The target is a tail protein from a viral metagenome.

Target sequence: MATYQIGETVICSITVKDSDGALQNAATSMNVAISRYFPAASIIVAGTTAMTGGGSAGAYSYDFASAGNIAGKYRITYTAVDGTRTTIQDDEFELD

Starting antibody Fv, numbered sequentially along each chain: VH: QVQLVQSGAEVKKPGSSVKVSCKASGGSIRLHFISWVRQAPGQGLEWMGGIFQLLGLANYAQKFQGRVTITADESTSTAYMELSSLRSEDTAVYYCARNPLGPLSSNALGIWGQGTMVTVSS VL: DIQMTQSPSTLSASVGDRVTITCRASQSIYTDLAWYQQKPGKAPKLLIYKASSLQSGVPSRFSGSGSGTEFTLTISSLQPDDFATYYCQQYYNAYYTFGGGTKVEIK

Backbone model:
Amino acid sequence: MATYQIGETVICSITVKDSDGALQNAATSMNVAISRYFPAASIIVAGTTAMTGGGSAGAYSYDFASAGNIAGKYRITYTAVDGTRTTIQDDEFELD
Amino acid sequence: QVQLVQSGAEVKKPGSSVKVSCKASGGSIRLHFISWVRQAPGQGLEWMGGIFQLLGLANYAQKFQGRVTITADESTSTAYMELSSLRSEDTAVYYCARNPLGPLSSNALGIWGQGTMVTVSS
Amino acid sequence: DIQMTQSPSTLSASVGDRVTITCRASQSIYTDLAWYQQKPGKAPKLLIYKASSLQSGVPSRFSGSGSGTEFTLTISSLQPDDFATYYCQQYYNAYYTFGGGTKVEIK
Repeated sequence: MATYQIGETVICSITVKDSDGALQNAATSMNVAISRYFPAASIIVAGTTAMTGGGSAGAYSYDFASAGNIAGKYRITYTAVDGTRTTIQDDEFELD
Repeated sequence: QVQLVQSGAEVKKPGSSVKVSCKASGGSIRLHFISWVRQAPGQGLEWMGGIFQLLGLANYAQKFQGRVTITADESTSTAYMELSSLRSEDTAVYYCARNPLGPLSSNALGIWGQGTMVTVSS
Repeated sequence: DIQMTQSPSTLSASVGDRVTITCRASQSIYTDLAWYQQKPGKAPKLLIYKASSLQSGVPSRFSGSGSGTEFTLTISSLQPDDFATYYCQQYYNAYYTFGGGTKVEIK
């Protein structure tokens, strides 16, 4: 779990693959949520925030500006939608 | 294509509570941030809070913290907003709203319910 | 809370006029700003998202600009259908806030 100083940009990155493990873009949408789970739960970035990217490499990113947030433990939640299929993956980071 | 259909108008006494429902037709609410926005007669729009059911989390505007509870029932695709300790200044139209989904989606409130009038009077 | 200050509160204009409405944020919200139109008795309608992107079905006479703390909604040639109240709204964080509104009235 990476640790950042408040005010830094946290780069949220994910690569999307098909069922065979090949890189593939999400067909419908690729979204990110950021929540704090410690010291108190809050939604920071609403989970319908679109990520940037997709190209032929299936790579997506979102730059989170951490200024104005409190120190604590944060969860990144990625949601890929491909027709009726939804894939959810989490990551975490800490702000000091 | 997706519609948000809200429960009907209510008349309430001061000190009571109201619970307004918001049913999404044609889609799940699990992956959406559902907001509640109110508007007193002749006044502007005021965000009360929102829920992101995938995470099981709700945010509340500081003004309403402690009086508002926002929940959702995924099995019925329905969000709820309950406001307690009602006062006359809580007389307003209450809206639910959410973002559209799509490749260029944003968190902007593109889909709105029809509104629910809540009147608080003795 | 990120405060959104909208001006003017009321604006009188004639059909064909160029109308400009401004919105200021108390801190940078980058481009996470939406504009809404509301007519009496109706729910708000999204016009502009990401400060400058036109929502599907919105006439091209509407445009948005700005980033950071200052934003503008422009109606290039006001039409009868455009007499309404307009709101800006930030969605930079998950604690949304609206501007106070601008009522555009017939002169």

Every structure and binding outcome here is predicted rather than measured.

## Mutant 1

Problem: In the model, do H:G102L and L:Y95H tighten or loosen the complex? (H: and L: mark the binder's heavy and light chains; target residues have no prefix.)

Solution: Neither; predicted binding is about the same, and the starting design remains the current lead. Histidine loses the hydrogen bond from L:Y95 to S42, and H:L102 finds no steady partner. H:L104 now rests against S29, perhaps compensating.

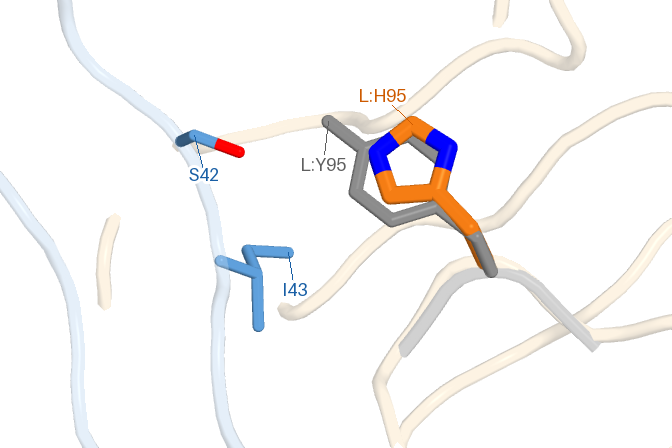
L:Y95H beside S42 and I43, with the old side chain gray, the new one orange and target residues blue. In every panel, a dashed line is a polar contact in that particular model; a bond that most other predictions lack is treated as absent in the text.

## Mutant 2

Problem: True or false: L:Y30S with L:Y95I boosts predicted affinity.

Solution: False; it stays roughly level, and the lead stands. Packing between L:Y30 and A65 disappears, as does the bond from L:Y95 to S42, suggesting that neither tyrosine is essential.

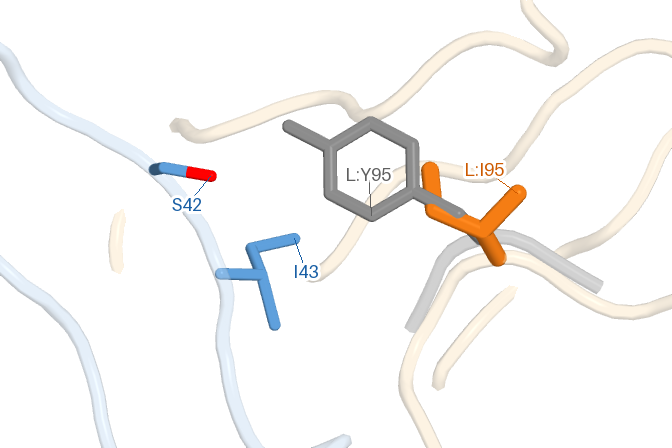
L:Y95I beside target S42 and I43.

## Mutant 3

Problem: Rate H:F33D with L:Y95L: helps, hurts, or neutral?

Solution: It hurts predicted binding, so neither is kept. H:F33 lies against I43 and A46; aspartate keeps A46 and hydrogen-bonds to T48, but loses I43. L:L95 gives up S42. Since earlier mutants tolerate that loss, placing a charge on a hydrophobic patch is the likelier cost.

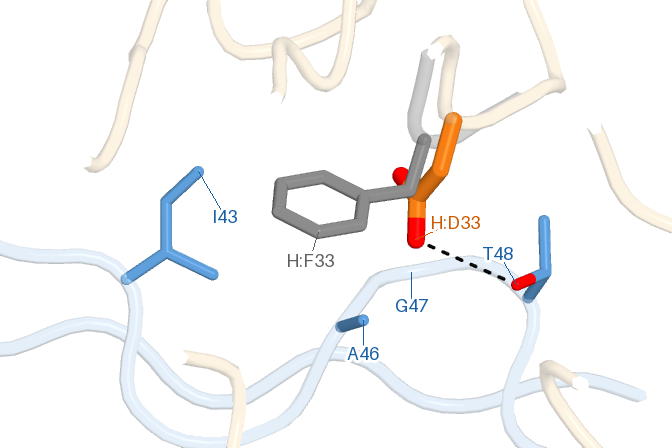
H:F33D among target I43, A46, G47 and T48.

## Mutant 4

Problem: Do H:P100Q and H:L104K strengthen binding?

Solution: Yes, predicted binding strengthens, and this becomes the current lead. Neither original residue holds the target steadily, and of the replacements only H:Q100 grazes it, at T48. The gains lie elsewhere: H:L101 packs against T48, H:S105 hydrogen-bonds to N31, and H:N59 to S42. Together, the replacements may let CDR-H3 settle more snugly.

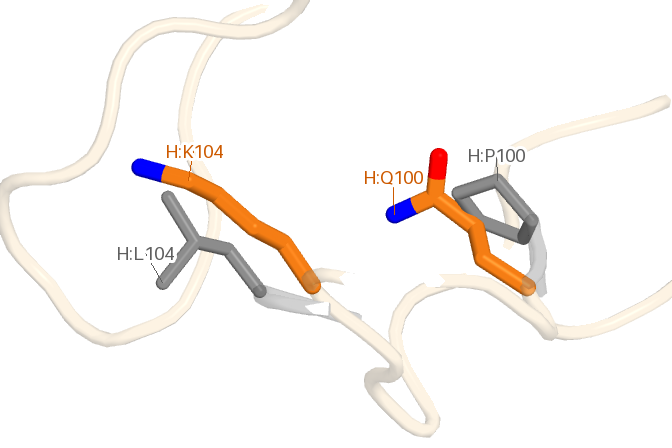
H:P100Q and H:L104K, with no target residue near enough to draw.

## Mutant 5

Problem: Does H:F52Y with H:L55P favour binding or disfavour it?

Solution: The model strongly disfavours it, and the lead stands. Tyrosine retains phenylalanine's contacts with A33 and G47 and adds I43. Proline trades leucine's packing against T77 for a glancing contact with S35. Its rigid backbone might distort CDR-H2, though tyrosine's added hydroxyl could also fit poorly.

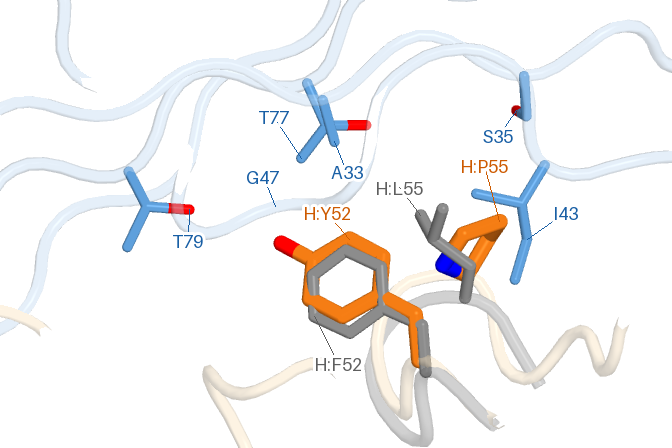
H:F52Y and H:L55P near target A33, S35, I43, G47 and T77.

## Mutant 6

Problem: Do H:L31Y and L:Y30E tighten or loosen the modelled complex?

Solution: Neither, so the lead is unchanged. H:L31 contacts T79 and T86, whereas tyrosine covers T86 and I88, plausibly an even trade. L:E30 only skims A65, where the old ring packs.

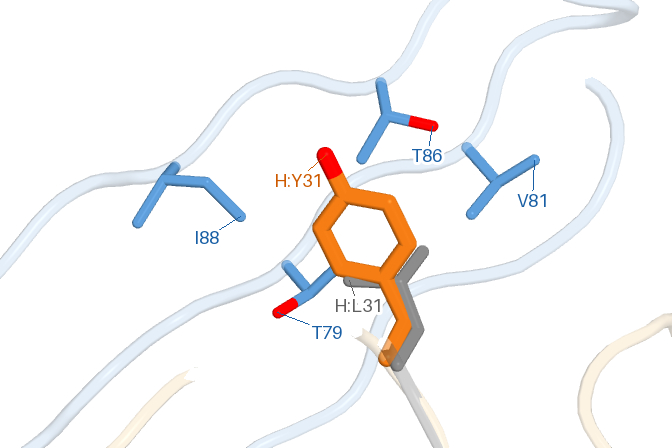
H:L31Y near target T79, V81, T86 and I88.

## Mutant 7

Problem: True or false: H:S105D with L:Y95L boosts affinity.

Solution: False; predicted affinity falls sharply, and both are discarded. In the lead, H:S105 hydrogen-bonds to N31 and rests on A50, while L:Y95 bonds to S42. The mutant cannot be placed reliably, so its contacts are unknown. A charged carboxylate may be ill suited to serine's niche.

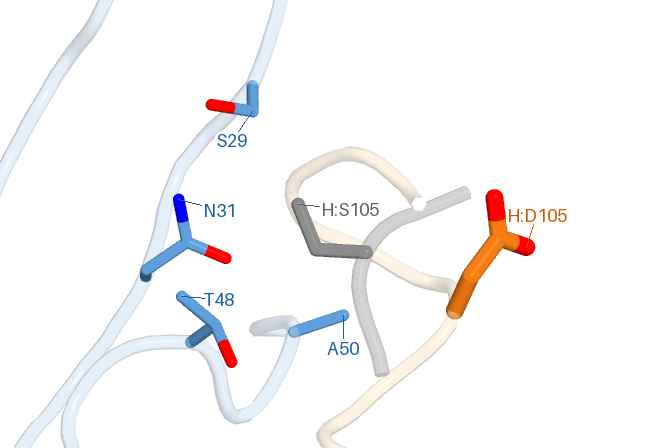
H:S105D laid onto the earlier pose, near target S29, N31, T48 and A50.

## Mutant 8

Problem: Rate H:L55T with L:N93Y: helps, hurts, or neutral?

Solution: It hurts in the model, and the lead stays. L:N93 merely brushes I44, while tyrosine hydrogen-bonds to the A67 backbone. However, the smaller, polar H:T55 loses most of leucine's contact with T77, H:N59 loses its S42 bond, and H:S105 leaves A50. These losses seem to outweigh the new bond.

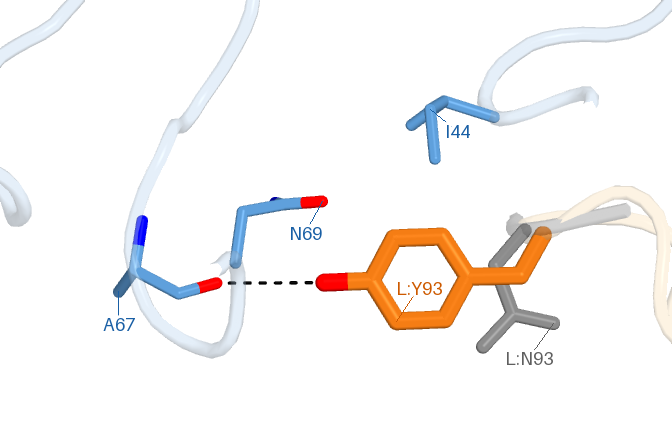
L:N93Y near target I44, A67 and N69.

## Mutant 9

Problem: Do H:P103F and H:S105R strengthen binding?

Solution: No, predicted binding weakens, and neither is retained. Where proline just reaches T28, phenylalanine spreads across A26 through M30 and Y60. But bulky arginine loses serine's bond to N31 and most of its A50 contact, and the bond from H:N59 to S42 disappears. Broader packing apparently need not repay lost hydrogen bonds.

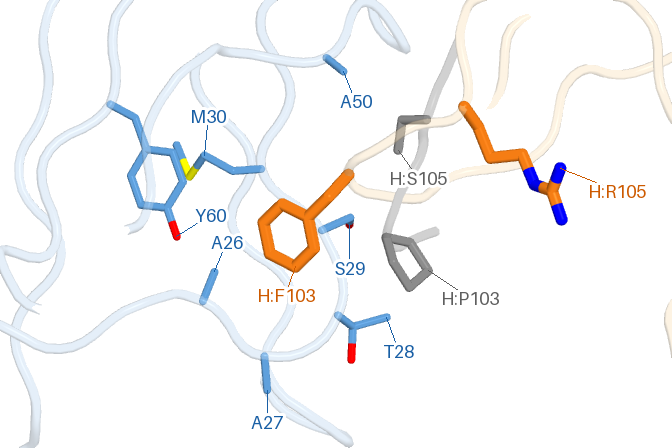
H:P103F and H:S105R near target A26 through M30, A50 and Y60.

## Mutant 10

Problem: Does H:N99T with L:Y30Q favour binding or disfavour it?

Solution: It favours predicted binding, and this becomes the current lead. Threonine, like asparagine, both hydrogen-bonds to T48 and packs against it. Glutamine keeps little of tyrosine's A65 contact, and H:S105 slips off A50. The contacts do not explain the gain.

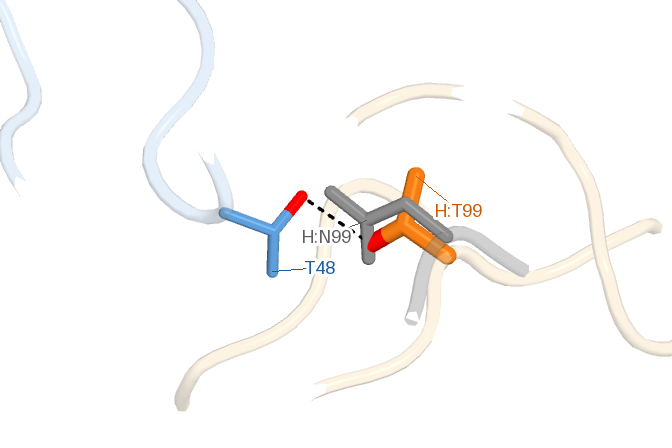
H:N99T beside target T48.

## Mutant 11

Problem: In the model, do H:N107M and L:Y95M tighten or loosen the complex?

Solution: They loosen it and are dropped. H:N107 hydrogen-bonds to the backbone of A46 and T48 and the side chains of T48 and T49. Methionine touches the same residues without those bonds, probably a costly exchange. L:M95 also loses S42, although L:A94 gains a backbone bond with I44.

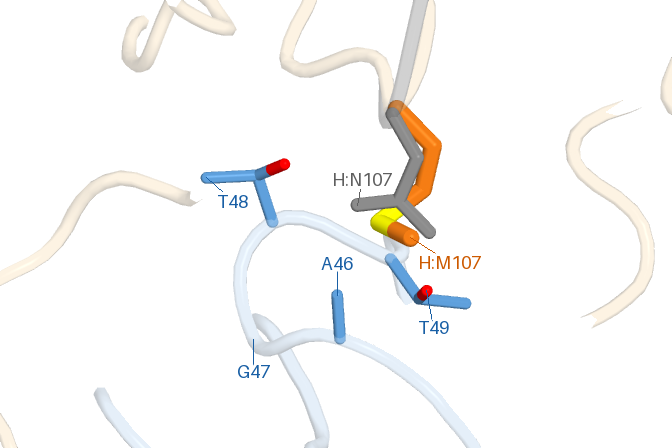
H:N107M beside target A46, G47, T48 and T49.

## Mutant 12

Problem: True or false: H:Q100P with L:Y92L boosts affinity.

Solution: False; computed affinity drops, and the lead holds. The restored proline grazes T48 just as glutamine does, leucine loses tyrosine's faint A65 contact, and H:S105 gains a bond to the T48 backbone. These contacts explain little; proline may constrain CDR-H3 unfavourably.

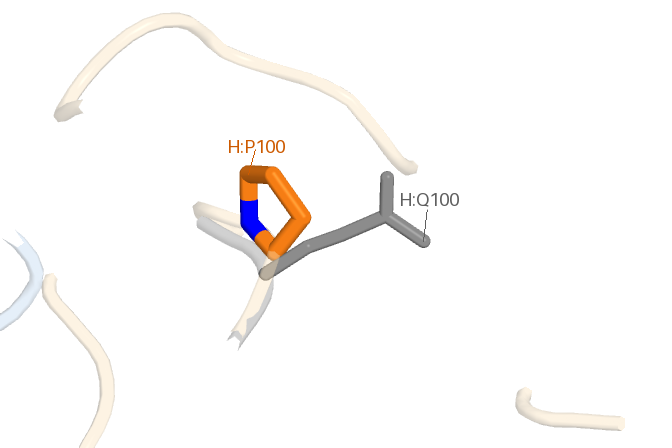
H:Q100P, with no target residue within drawing range.

## Mutant 13

Problem: Rate H:F52S with L:Y91D: helps, hurts, or neutral?

Solution: It helps predicted binding, and this becomes the current lead. Serine gives up phenylalanine's packing against A33, I43 and G47, only brushing I43. Meanwhile H:L55 gains A33 and I43, and H:L54 gains T77, so removing the ring may make room for the leucines. Neither L:Y91 nor L:D91 steadily contacts the target, but an indirect contribution remains possible.

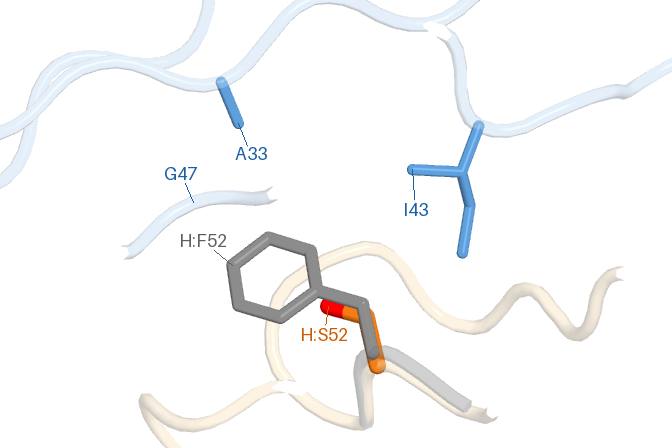
H:F52S near target A33, I43 and G47.

## Mutant 14

Problem: Do H:L57I and H:T99D strengthen binding?

Solution: No, predicted binding stays about the same, so neither is adopted. Isoleucine extends leucine's I43 contact to A41 and S42, and aspartate preserves threonine's bonding and packing at T48. Possibly offsetting the gain, H:L54 leaves T77 and H:N107 loses its A46 backbone bond.

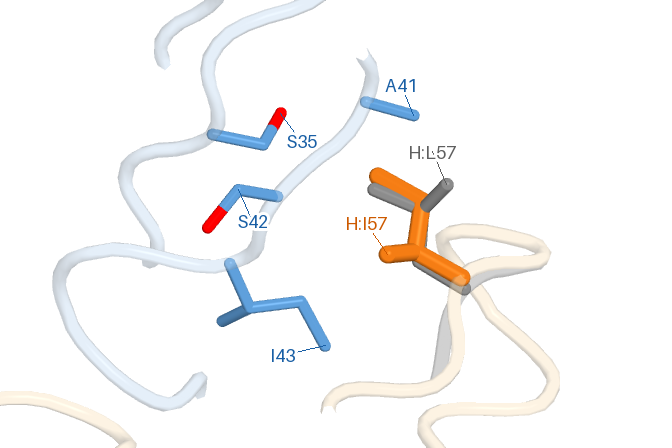
H:L57I near target S35, A41, S42 and I43.

## Mutant 15

Problem: Does H:L55I with L:Q30K favour binding or disfavour it?

Solution: Neither, the prediction suggests, and the lead remains. Isoleucine keeps A33 and T77 but loses I43, while H:L57 picks up A41 and S42. Lysine swaps glutamine's marginal A65 contact for equally faint ones with Y62 and D63. A similar hydrophobic side chain seems adequate at H:55.

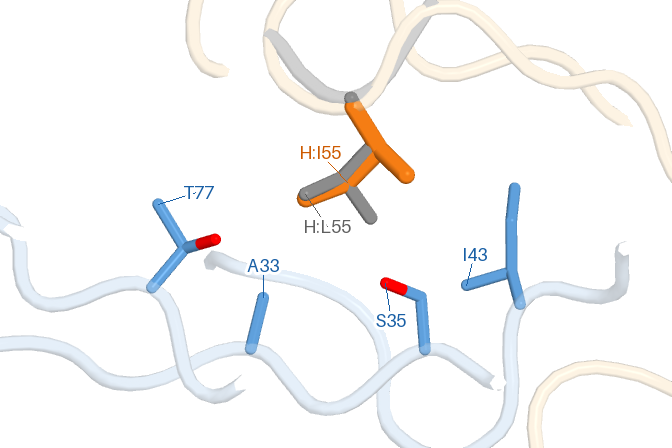
H:L55I near target A33, S35, I43 and T77.

## Mutant 16

Problem: Do H:R30L and H:Q100T tighten or loosen the modelled complex?

Solution: They loosen it greatly and are set aside. H:R30 lightly touches I88, whereas leucine sits against S42 and I43; threonine loses glutamine's slight T48 contact. The binder adopts a different pose, so the new packing probably reflects displacement rather than an addition to the existing interface.

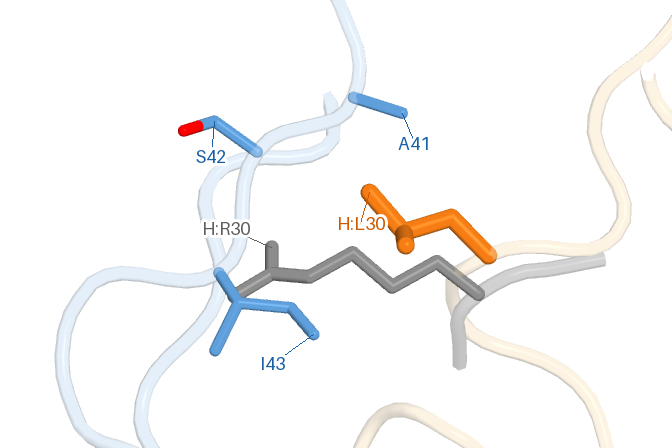
H:R30L near target A41, S42 and I43, with the old binder laid onto the new pose.

## What the target wants

The best design is mutant 13, predicted to bind far better than the start. It carries H:F52S, H:N99T, H:P100Q, H:L104K, L:Y30Q and L:Y91D.

Final sequence: VH: QVQLVQSGAEVKKPGSSVKVSCKASGGSIRLHFISWVRQAPGQGLEWMGGISQLLGLANYAQKFQGRVTITADESTSTAYMELSSLRSEDTAVYYCARTQLGPKSSNALGIWGQGTMVTVSS VL: DIQMTQSPSTLSASVGDRVTITCRASQSIQTDLAWYQQKPGKAPKLLIYKASSLQSGVPSRFSGSGSGTEFTLTISSLQPDDFATYYCQQDYNAYYTFGGGTKVEIK

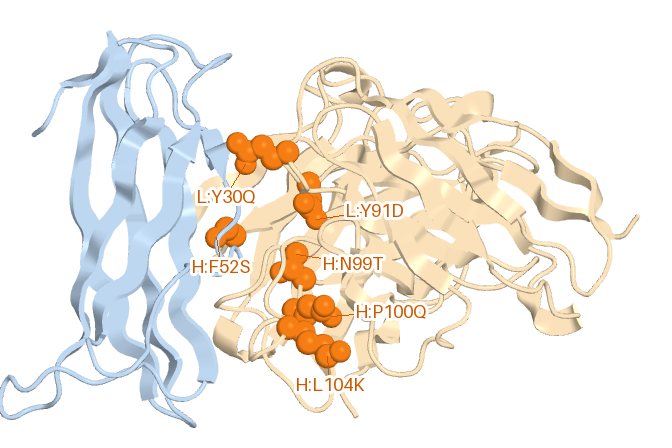
The final complex, with the target pale blue, the binder pale orange and the replaced side chains as orange spheres.

The predictions favour hydrophobic cover across the target's strands: H:F33 on I43 and neighbouring A46, H:L31 on T79 and T86, and H:L54, H:L55 and H:L57 over A33, I43, T77 and I88. Isoleucine appears acceptable at H:55 and H:57, and a small residue at H:52 may let this patch close.

They also favour compact hydrogen-bonding side chains: H:T99 and H:N107 around T48, H:S105 at N31, and H:N59 at the I43 backbone. H:S106 and L:A94 add backbone bonds to T48 and I44, respectively. L:30 tolerates varied side chains, and the bond from L:Y95 to S42 seems dispensable.

Because the replacements come in pairs, individual blame remains an inference. Still, the predictions argue against aspartate at H:33, proline or threonine at H:55 or H:100, charge at H:105, methionine at H:107 and leucine at H:30.